Reshaping a nanobody against a YdhG-like protein

The starting design was a nanobody that sat across a largely hydrophobic face of its target, a YdhG-like domain-containing protein from Weeksellaceae. All structures and outcomes here were computed rather than measured.

Target sequence: MMKTFEDYFSQFDEELIDKLETIRSEIKKEIPEATECIKYLMPTFVYETKNLIHFAAFTNHIGLYPGPEAVAFLERELSNYKTSKGAIQIPLEDDIHLDLIKKIVQHAKERILKTTKTTNK

Starting nanobody: QLQLVESGGGLVQAGGSLRLSCTASGSTFIMGWFRQGPGKEREFVASITDDARNTYYVDSVKGRFTISRDNAKNTLYLQMNSLKSEDTAVYYCAAVVLKDDGFTLHWGKGTRVTVSS

The predicted pose of the binder on its target:
Amino acid sequence: MMKTFEDYFSQFDEELIDKLETIRSEIKKEIPEATECIKYLMPTFVYETKNLIHFAAFTNHIGLYPGPEAVAFLERELSNYKTSKGAIQIPLEDDIHLDLIKKIVQHAKERILKTTKTTNK
Amino acid sequence: QLQLVESGGGLVQAGGSLRLSCTASGSTFIMGWFRQGPGKEREFVASITDDARNTYYVDSVKGRFTISRDNAKNTLYLQMNSLKSEDTAVYYCAAVVLKDDGFTLHWGKGTRVTVSS
Repeated sequence: MMKTFEDYFSQFDEELIDKLETIRSEIKKEIPEATECIKYLMPTFVYETKNLIHFAAFTNHIGLYPGPEAVAFLERELSNYKTSKGAIQIPLEDDIHLDLIKKIVQHAKERILKTTKTTNK
Repeated sequence: QLQLVESGGGLVQAGGSLRLSCTASGSTFIMGWFRQGPGKEREFVASITDDARNTYYVDSVKGRFTISRDNAKNTLYLQMNSLKSEDTAVYYCAAVVLKDDGFTLHWGKGTRVTVSS
């Protein structure tokens, strides 16, 4: 039953699970109020009823999907990664850079807070 | 507007095999199969990444079902072997599309599979 991060992670090898858990743990550390679910067939963090970030494992990379604003804002920090408008590819051969994960989700959180304030007006 | 058309459903005896297909009207990201049995909620069956290399299965079908896709044809498949009466359901194709603004999730109309004793 693919309802939890554990359900999703369980079909990968230990090395990949460790990388996915590293990303999960850093996001939980940065935004403890975020909740975990599966959306779009991917692990998803939700903050203030909005999608904060999705992530998933692929053959040769982990995909991060924080949305286009975070990718544009961090263009310099992301210069060595393959990116598209709302997507970041982290090669499986690379270490997980915790400071980068931190910056990505902090930016996504701030954007959600601005949107939530606008909607509540 | 992405369209998903399932085919290949039918009546089959327990222990038999059936192959489902789902053709998409355009490119997709992650795709999957869900099913809804009589009086039950729709449940996840299997999914596959866009590069066709990573697959997921619910435990009840693991080893019996194989998901695959042919991206040149925009077509998703589900090979179902060793079918059981518990596999009787309407099977739905699901597709995730990644656009500039994020993800959308699309569903087919479903194809019926009936497994008889």

Numbering runs sequentially along each chain, not by an antibody scheme. The binder's F29 and F103 shared target M42 and Y65, while its I30, F34, F44 and V96 gathered around target L41. Binder Y56 lay against the target's N-terminal region, and binder D51 hydrogen-bonded to target T59. Each step altered the best design so far, the incumbent, and was compared with it.

In step 1, F103->Y made predicted binding far weaker. The phenylalanine, in CDR3, had nestled among target Y40, M42, H54 and Y65. The variant could not be placed reliably, so perhaps that site had no room or partner for a hydroxyl.

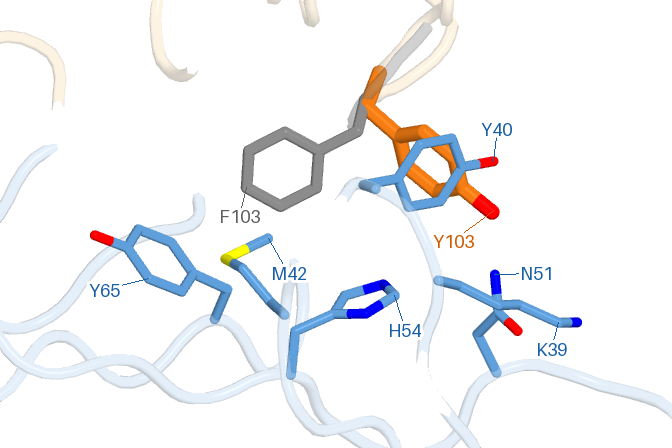
F103->Y overlaid on the earlier pose near target Y40, M42, H54 and Y65, with the old side chain gray, the new one orange and the target blue. These views use one predicted model apiece and draw its polar contacts as dashes; the discussion ignores those that don't recur across predictions.

Step 2, F29->D + F103->W, gave a much poorer predicted binder. Tryptophan kept the old neighbors and added a backbone hydrogen bond to target Y40, but aspartate abandoned target M42, F58 and Y65. A charge probably suited that greasy patch badly, though either substitution could have been responsible.

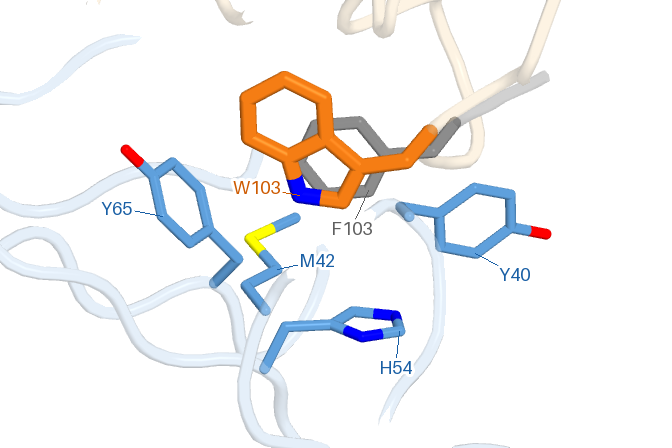
F103->W among target Y40, M42, H54 and Y65.

With V96->Y in step 3, predicted affinity fell sharply. Valine, at the base of CDR3, had rested against target Y40 and L41. No dependable pose emerged with tyrosine, suggesting that the ring was too bulky.

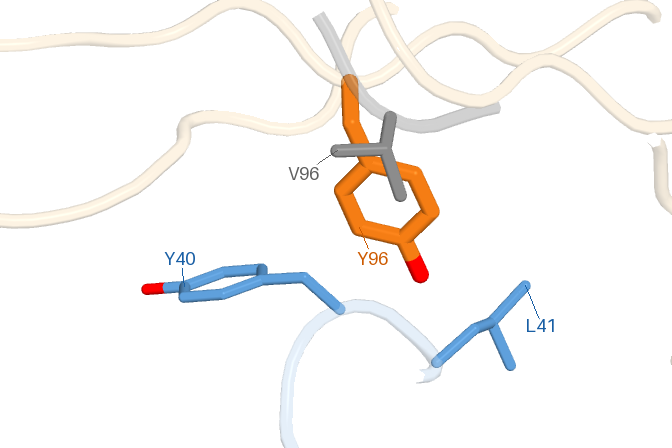
V96->Y beside target Y40 and L41.

Step 4, F29->Y, was computed to be strongly unfavorable. This CDR1 ring still met target M42 and F58 but lost Y65, and neighboring contacts rearranged. The hydroxyl may have pushed it out of a nonpolar seat.

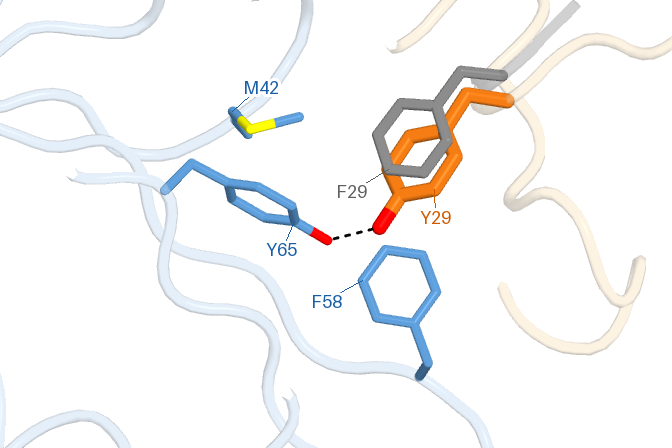
F29->Y with target M42, F58 and Y65.

In step 5, D101->G raised predicted affinity and gave a new incumbent. The aspartate in CDR3 had no consistent partner, whereas glycine formed a backbone-to-backbone hydrogen bond with target K85, which binder D100 stopped touching. Binder D51 also gained a bond to the backbone of target T59. Glycine's flexibility may have let the loop settle more comfortably.

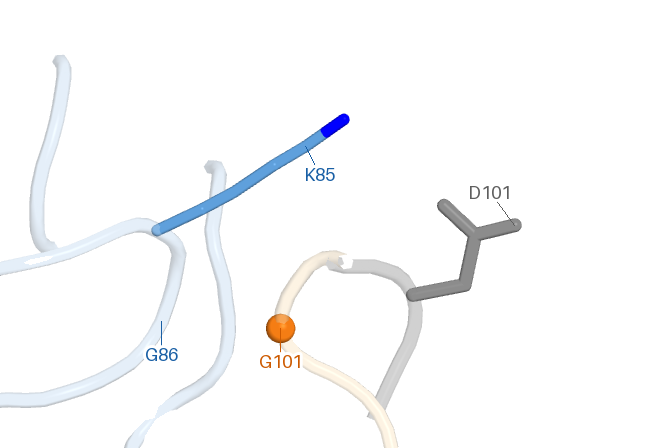
D101->G near target K85 and G86, with the earlier binder overlaid on the new pose.

Step 6, T49->G + L98->F, strengthened predicted binding, and both substitutions were carried forward. Leucine had reached only target Y65, while phenylalanine also covered G86 and A87. Glycine gave up threonine's contact with target F58, which binder I30 now touched, and the bond from binder G101 to target K85 disappeared. The broader ring plausibly helped, but the two changes were not separated.

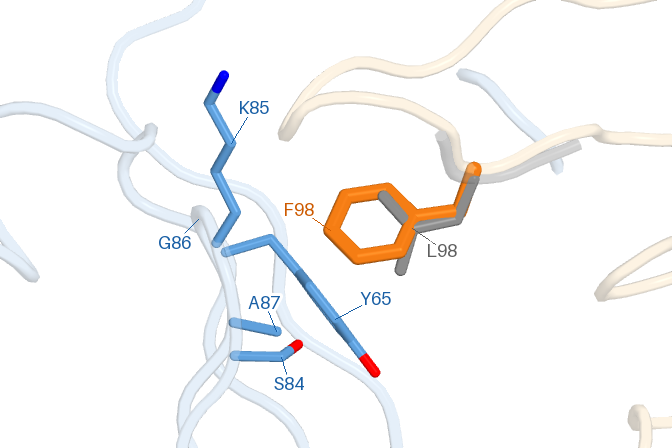
L98->F with target Y65, G86 and A87.

Predicted affinity was lower after step 7, the reversal G101->D. Glycine had by then only grazed target G67, P68, K85 and G86, and aspartate again found no partner. Since the hydrogen bond was already gone, glycine's advantage may have lain in loop shape or the absence of charge.

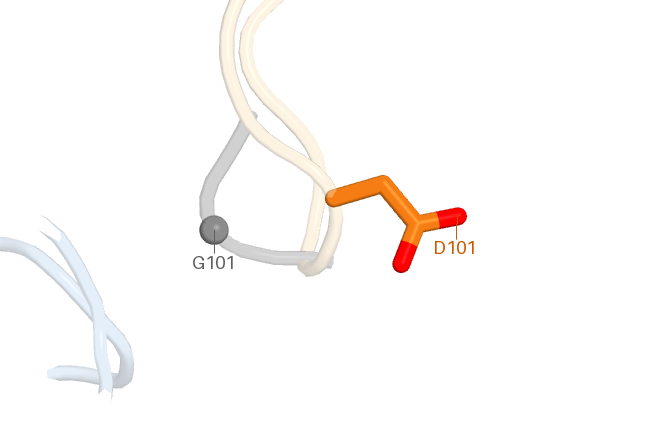
G101->D, with the earlier binder overlaid on the new pose.

Step 8, G32->L + D50->N, left predicted binding much weaker. Leucine pressed on target L41, which glycine had only brushed, and asparagine lost aspartate's faint contact with target F58. Meanwhile binder F34 left target L41, and binder I30 left target M42 and F58. The added bulk may have displaced useful neighbors, although leucine was not tested alone.

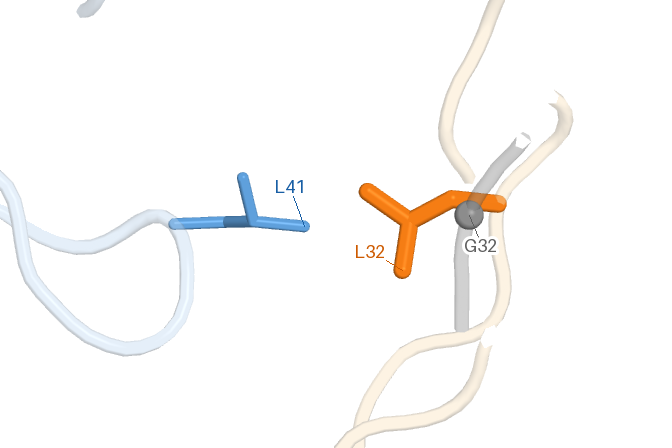
G32->L beside target L41.

In step 9, N54->Y left predicted affinity essentially unchanged, and the incumbent stayed. This CDR2 position traded a hydrogen bond to the backbone of target A57 for packing against F12, L16 and F58. The gain and loss may have roughly cancelled.

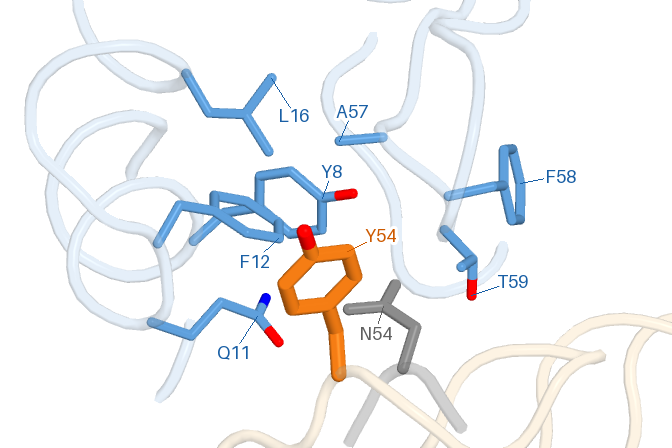
N54->Y with target F12, L16, A57 and F58.

Step 10, F98->N + T104->N, was computed to be unfavorable. Asparagine at 98 merely skimmed target Y65, where the ring had covered Y65, G86 and A87. Position 104 stayed at the fringe of target Y40, making the lost aromatic surface the likelier cause.

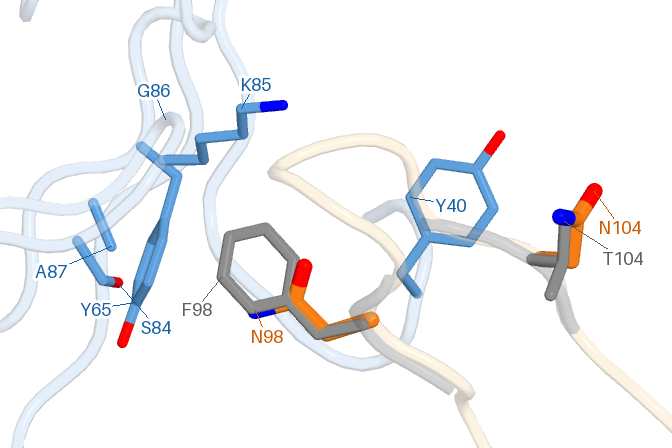
F98->N + T104->N near target Y40, Y65, G86 and A87.

Predicted affinity fell with I30->V + D50->F in step 11. The shorter valine kept target L41 but no longer reached M42 or F58. Phenylalanine settled against target F58, which aspartate had hardly touched, but apparently that did not compensate.

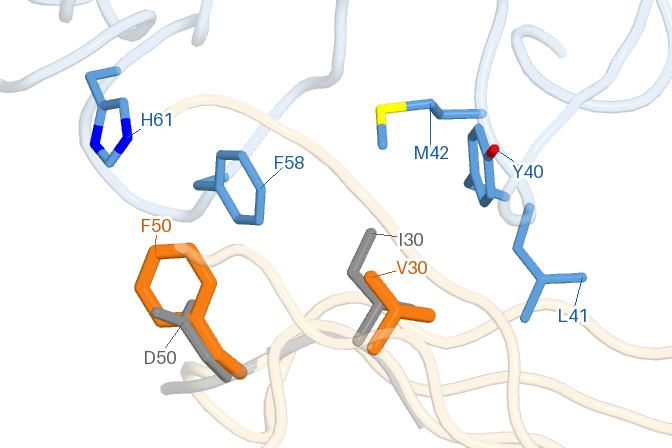
I30->V + D50->F with target L41, M42 and F58.

Step 12, V96->L + F103->Y, produced a far poorer predicted binder. The original residues had together covered target Y40, L41, M42, H54 and Y65, and the variant had no trustworthy pose. Tyrosine alone had done similar damage earlier, so this said little about leucine.

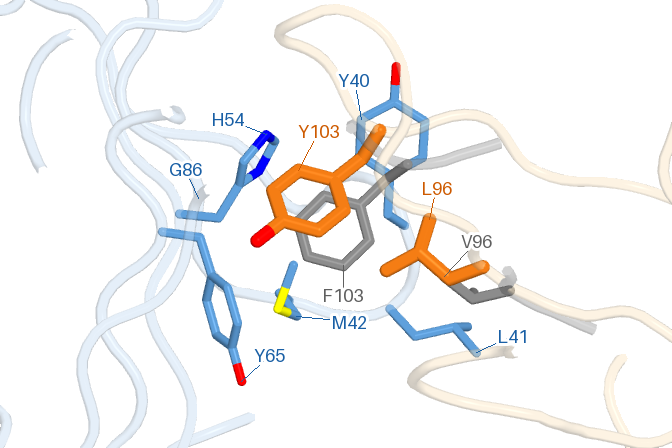
V96->L + F103->Y near target Y40, L41, M42, H54 and Y65.

After F103->V in step 13, predicted affinity was far lower. Valine retained target Y40, M42 and Y65 but missed H54, and binder N54 and Y56 lost hydrogen bonds to the target backbone. Taken with the tyrosine result, this suggested a site fitted to phenylalanine's size and nonpolar edge.

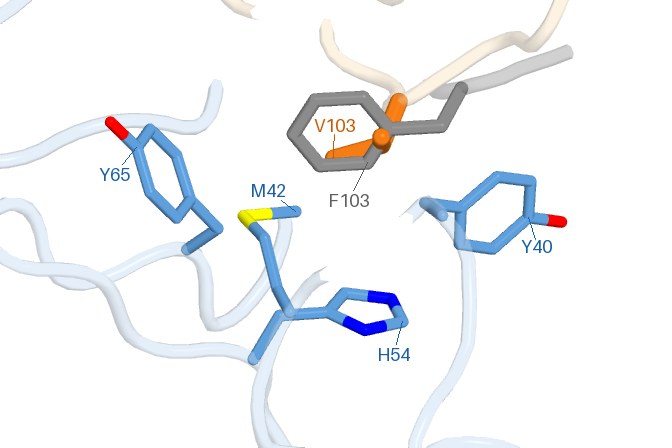
F103->V among target Y40, M42, H54 and Y65.

Step 14, L105->M, made no appreciable difference to predicted binding and was not kept. Methionine, at the end of CDR3, preserved leucine's contact with target Y40 and added L41, while binder I30 slipped off target F58. Either hydrophobic chain seemed adequate.

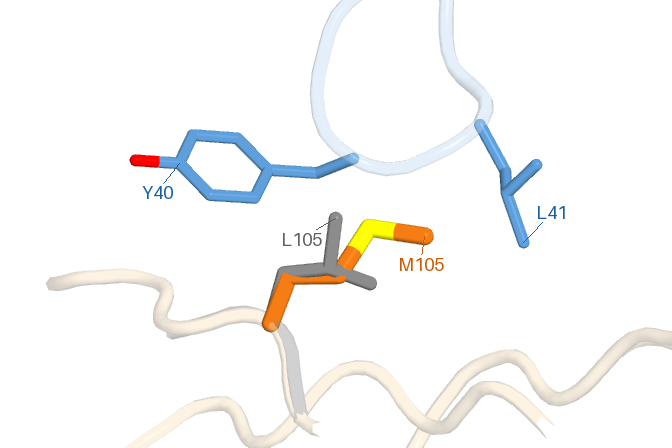
L105->M beside target Y40 and L41.

In step 15, F29->T + R53->Q weakened predicted binding. In the incumbent, phenylalanine had leaned on target F58 and arginine on target T59, and neither replacement held a lasting contact. Both were probably too short, though their shares of the loss remained unknown.

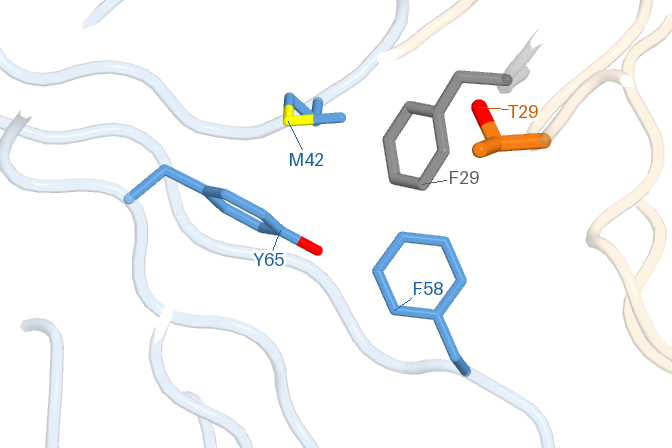
F29->T with target M42, F58 and Y65.

Predicted affinity held about level with R53->K in step 16, so arginine stayed. Lysine kept the positive charge in CDR2 but only brushed target T59, suggesting that arginine's closer packing there contributed little.

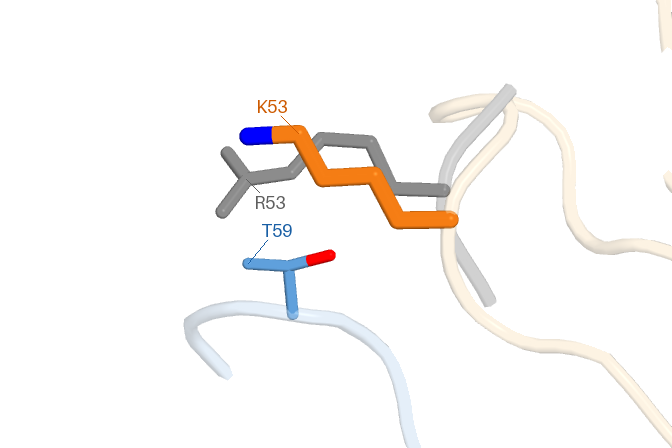
R53->K beside target T59.

Step 17, N54->T, gave a better predicted binder, which became the incumbent. Threonine exchanged the hydrogen bond to the backbone of target A57 for one to that of T59, and also lay against target F12 and F58. Nearby, binder F29 regained target M42 and binder Y56 regained target Y8. Asparagine had offered a hydrogen bond and tyrosine packing, so threonine probably gained by supplying both through its hydroxyl and methyl groups.

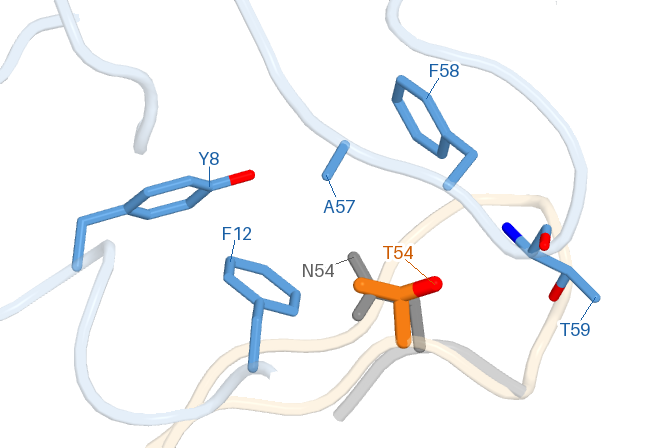
N54->T with target F12, A57, F58 and T59.

Step 18, V96->W, was computed to be strongly unfavorable. Valine's fit against target Y40 and L41 gave way to a complex with no reliable arrangement. As with tyrosine, crowding was the likely reason.

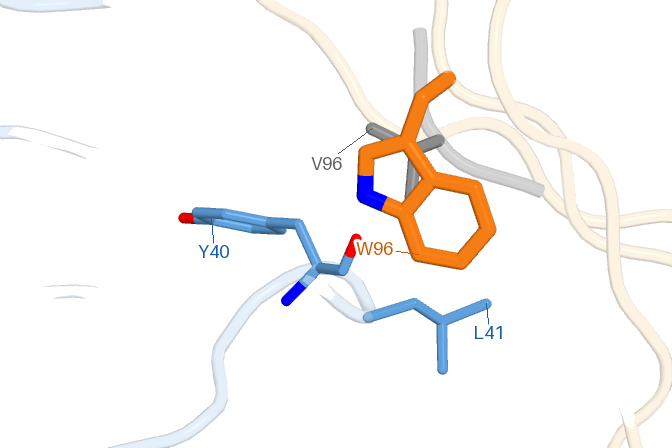
V96->W beside target Y40 and L41.

The best design overall came from step 17 and carried T49->G + N54->T + L98->F + D101->G. It was a far better predicted binder than the start, with a confidently modelled interface.

Final nanobody: QLQLVESGGGLVQAGGSLRLSCTASGSTFIMGWFRQGPGKEREFVASIGDDARTTYYVDSVKGRFTISRDNAKNTLYLQMNSLKSEDTAVYYCAAVVFKDGGFTLHWGKGTRVTVSS

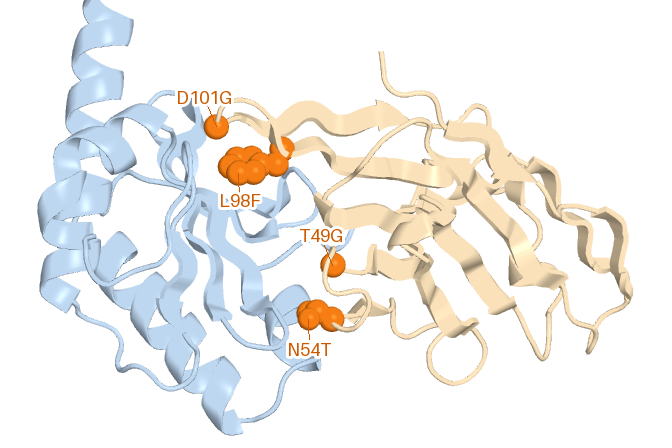
The final complex, with the target pale blue, the binder pale orange and side chains that differ from the start as orange spheres.

Against this target, the predictions favored closely fitted nonpolar side chains, notably three binder phenylalanines: F103 against target Y40, M42, H54 and Y65; F29 against target M42, F58 and Y65; and F98 across target Y65, G86 and A87. Around target Y40 and L41, they favored a compact valine at binder position 96 and accepted leucine or methionine at 105, with binder I30, F34 and F44 completing the packing. Elsewhere on the binder they preferred glycine at 101 and threonine at 54, which joined D51 in hydrogen-bonding to target T59.

They disfavored tyrosine at binder position 29 or 103, valine at 103, large rings at 96 and aspartate at 101. On the less certain evidence of paired substitutions, they also argued against small polar residues at 29 or 98, a shorter chain at 30 and added bulk at 32.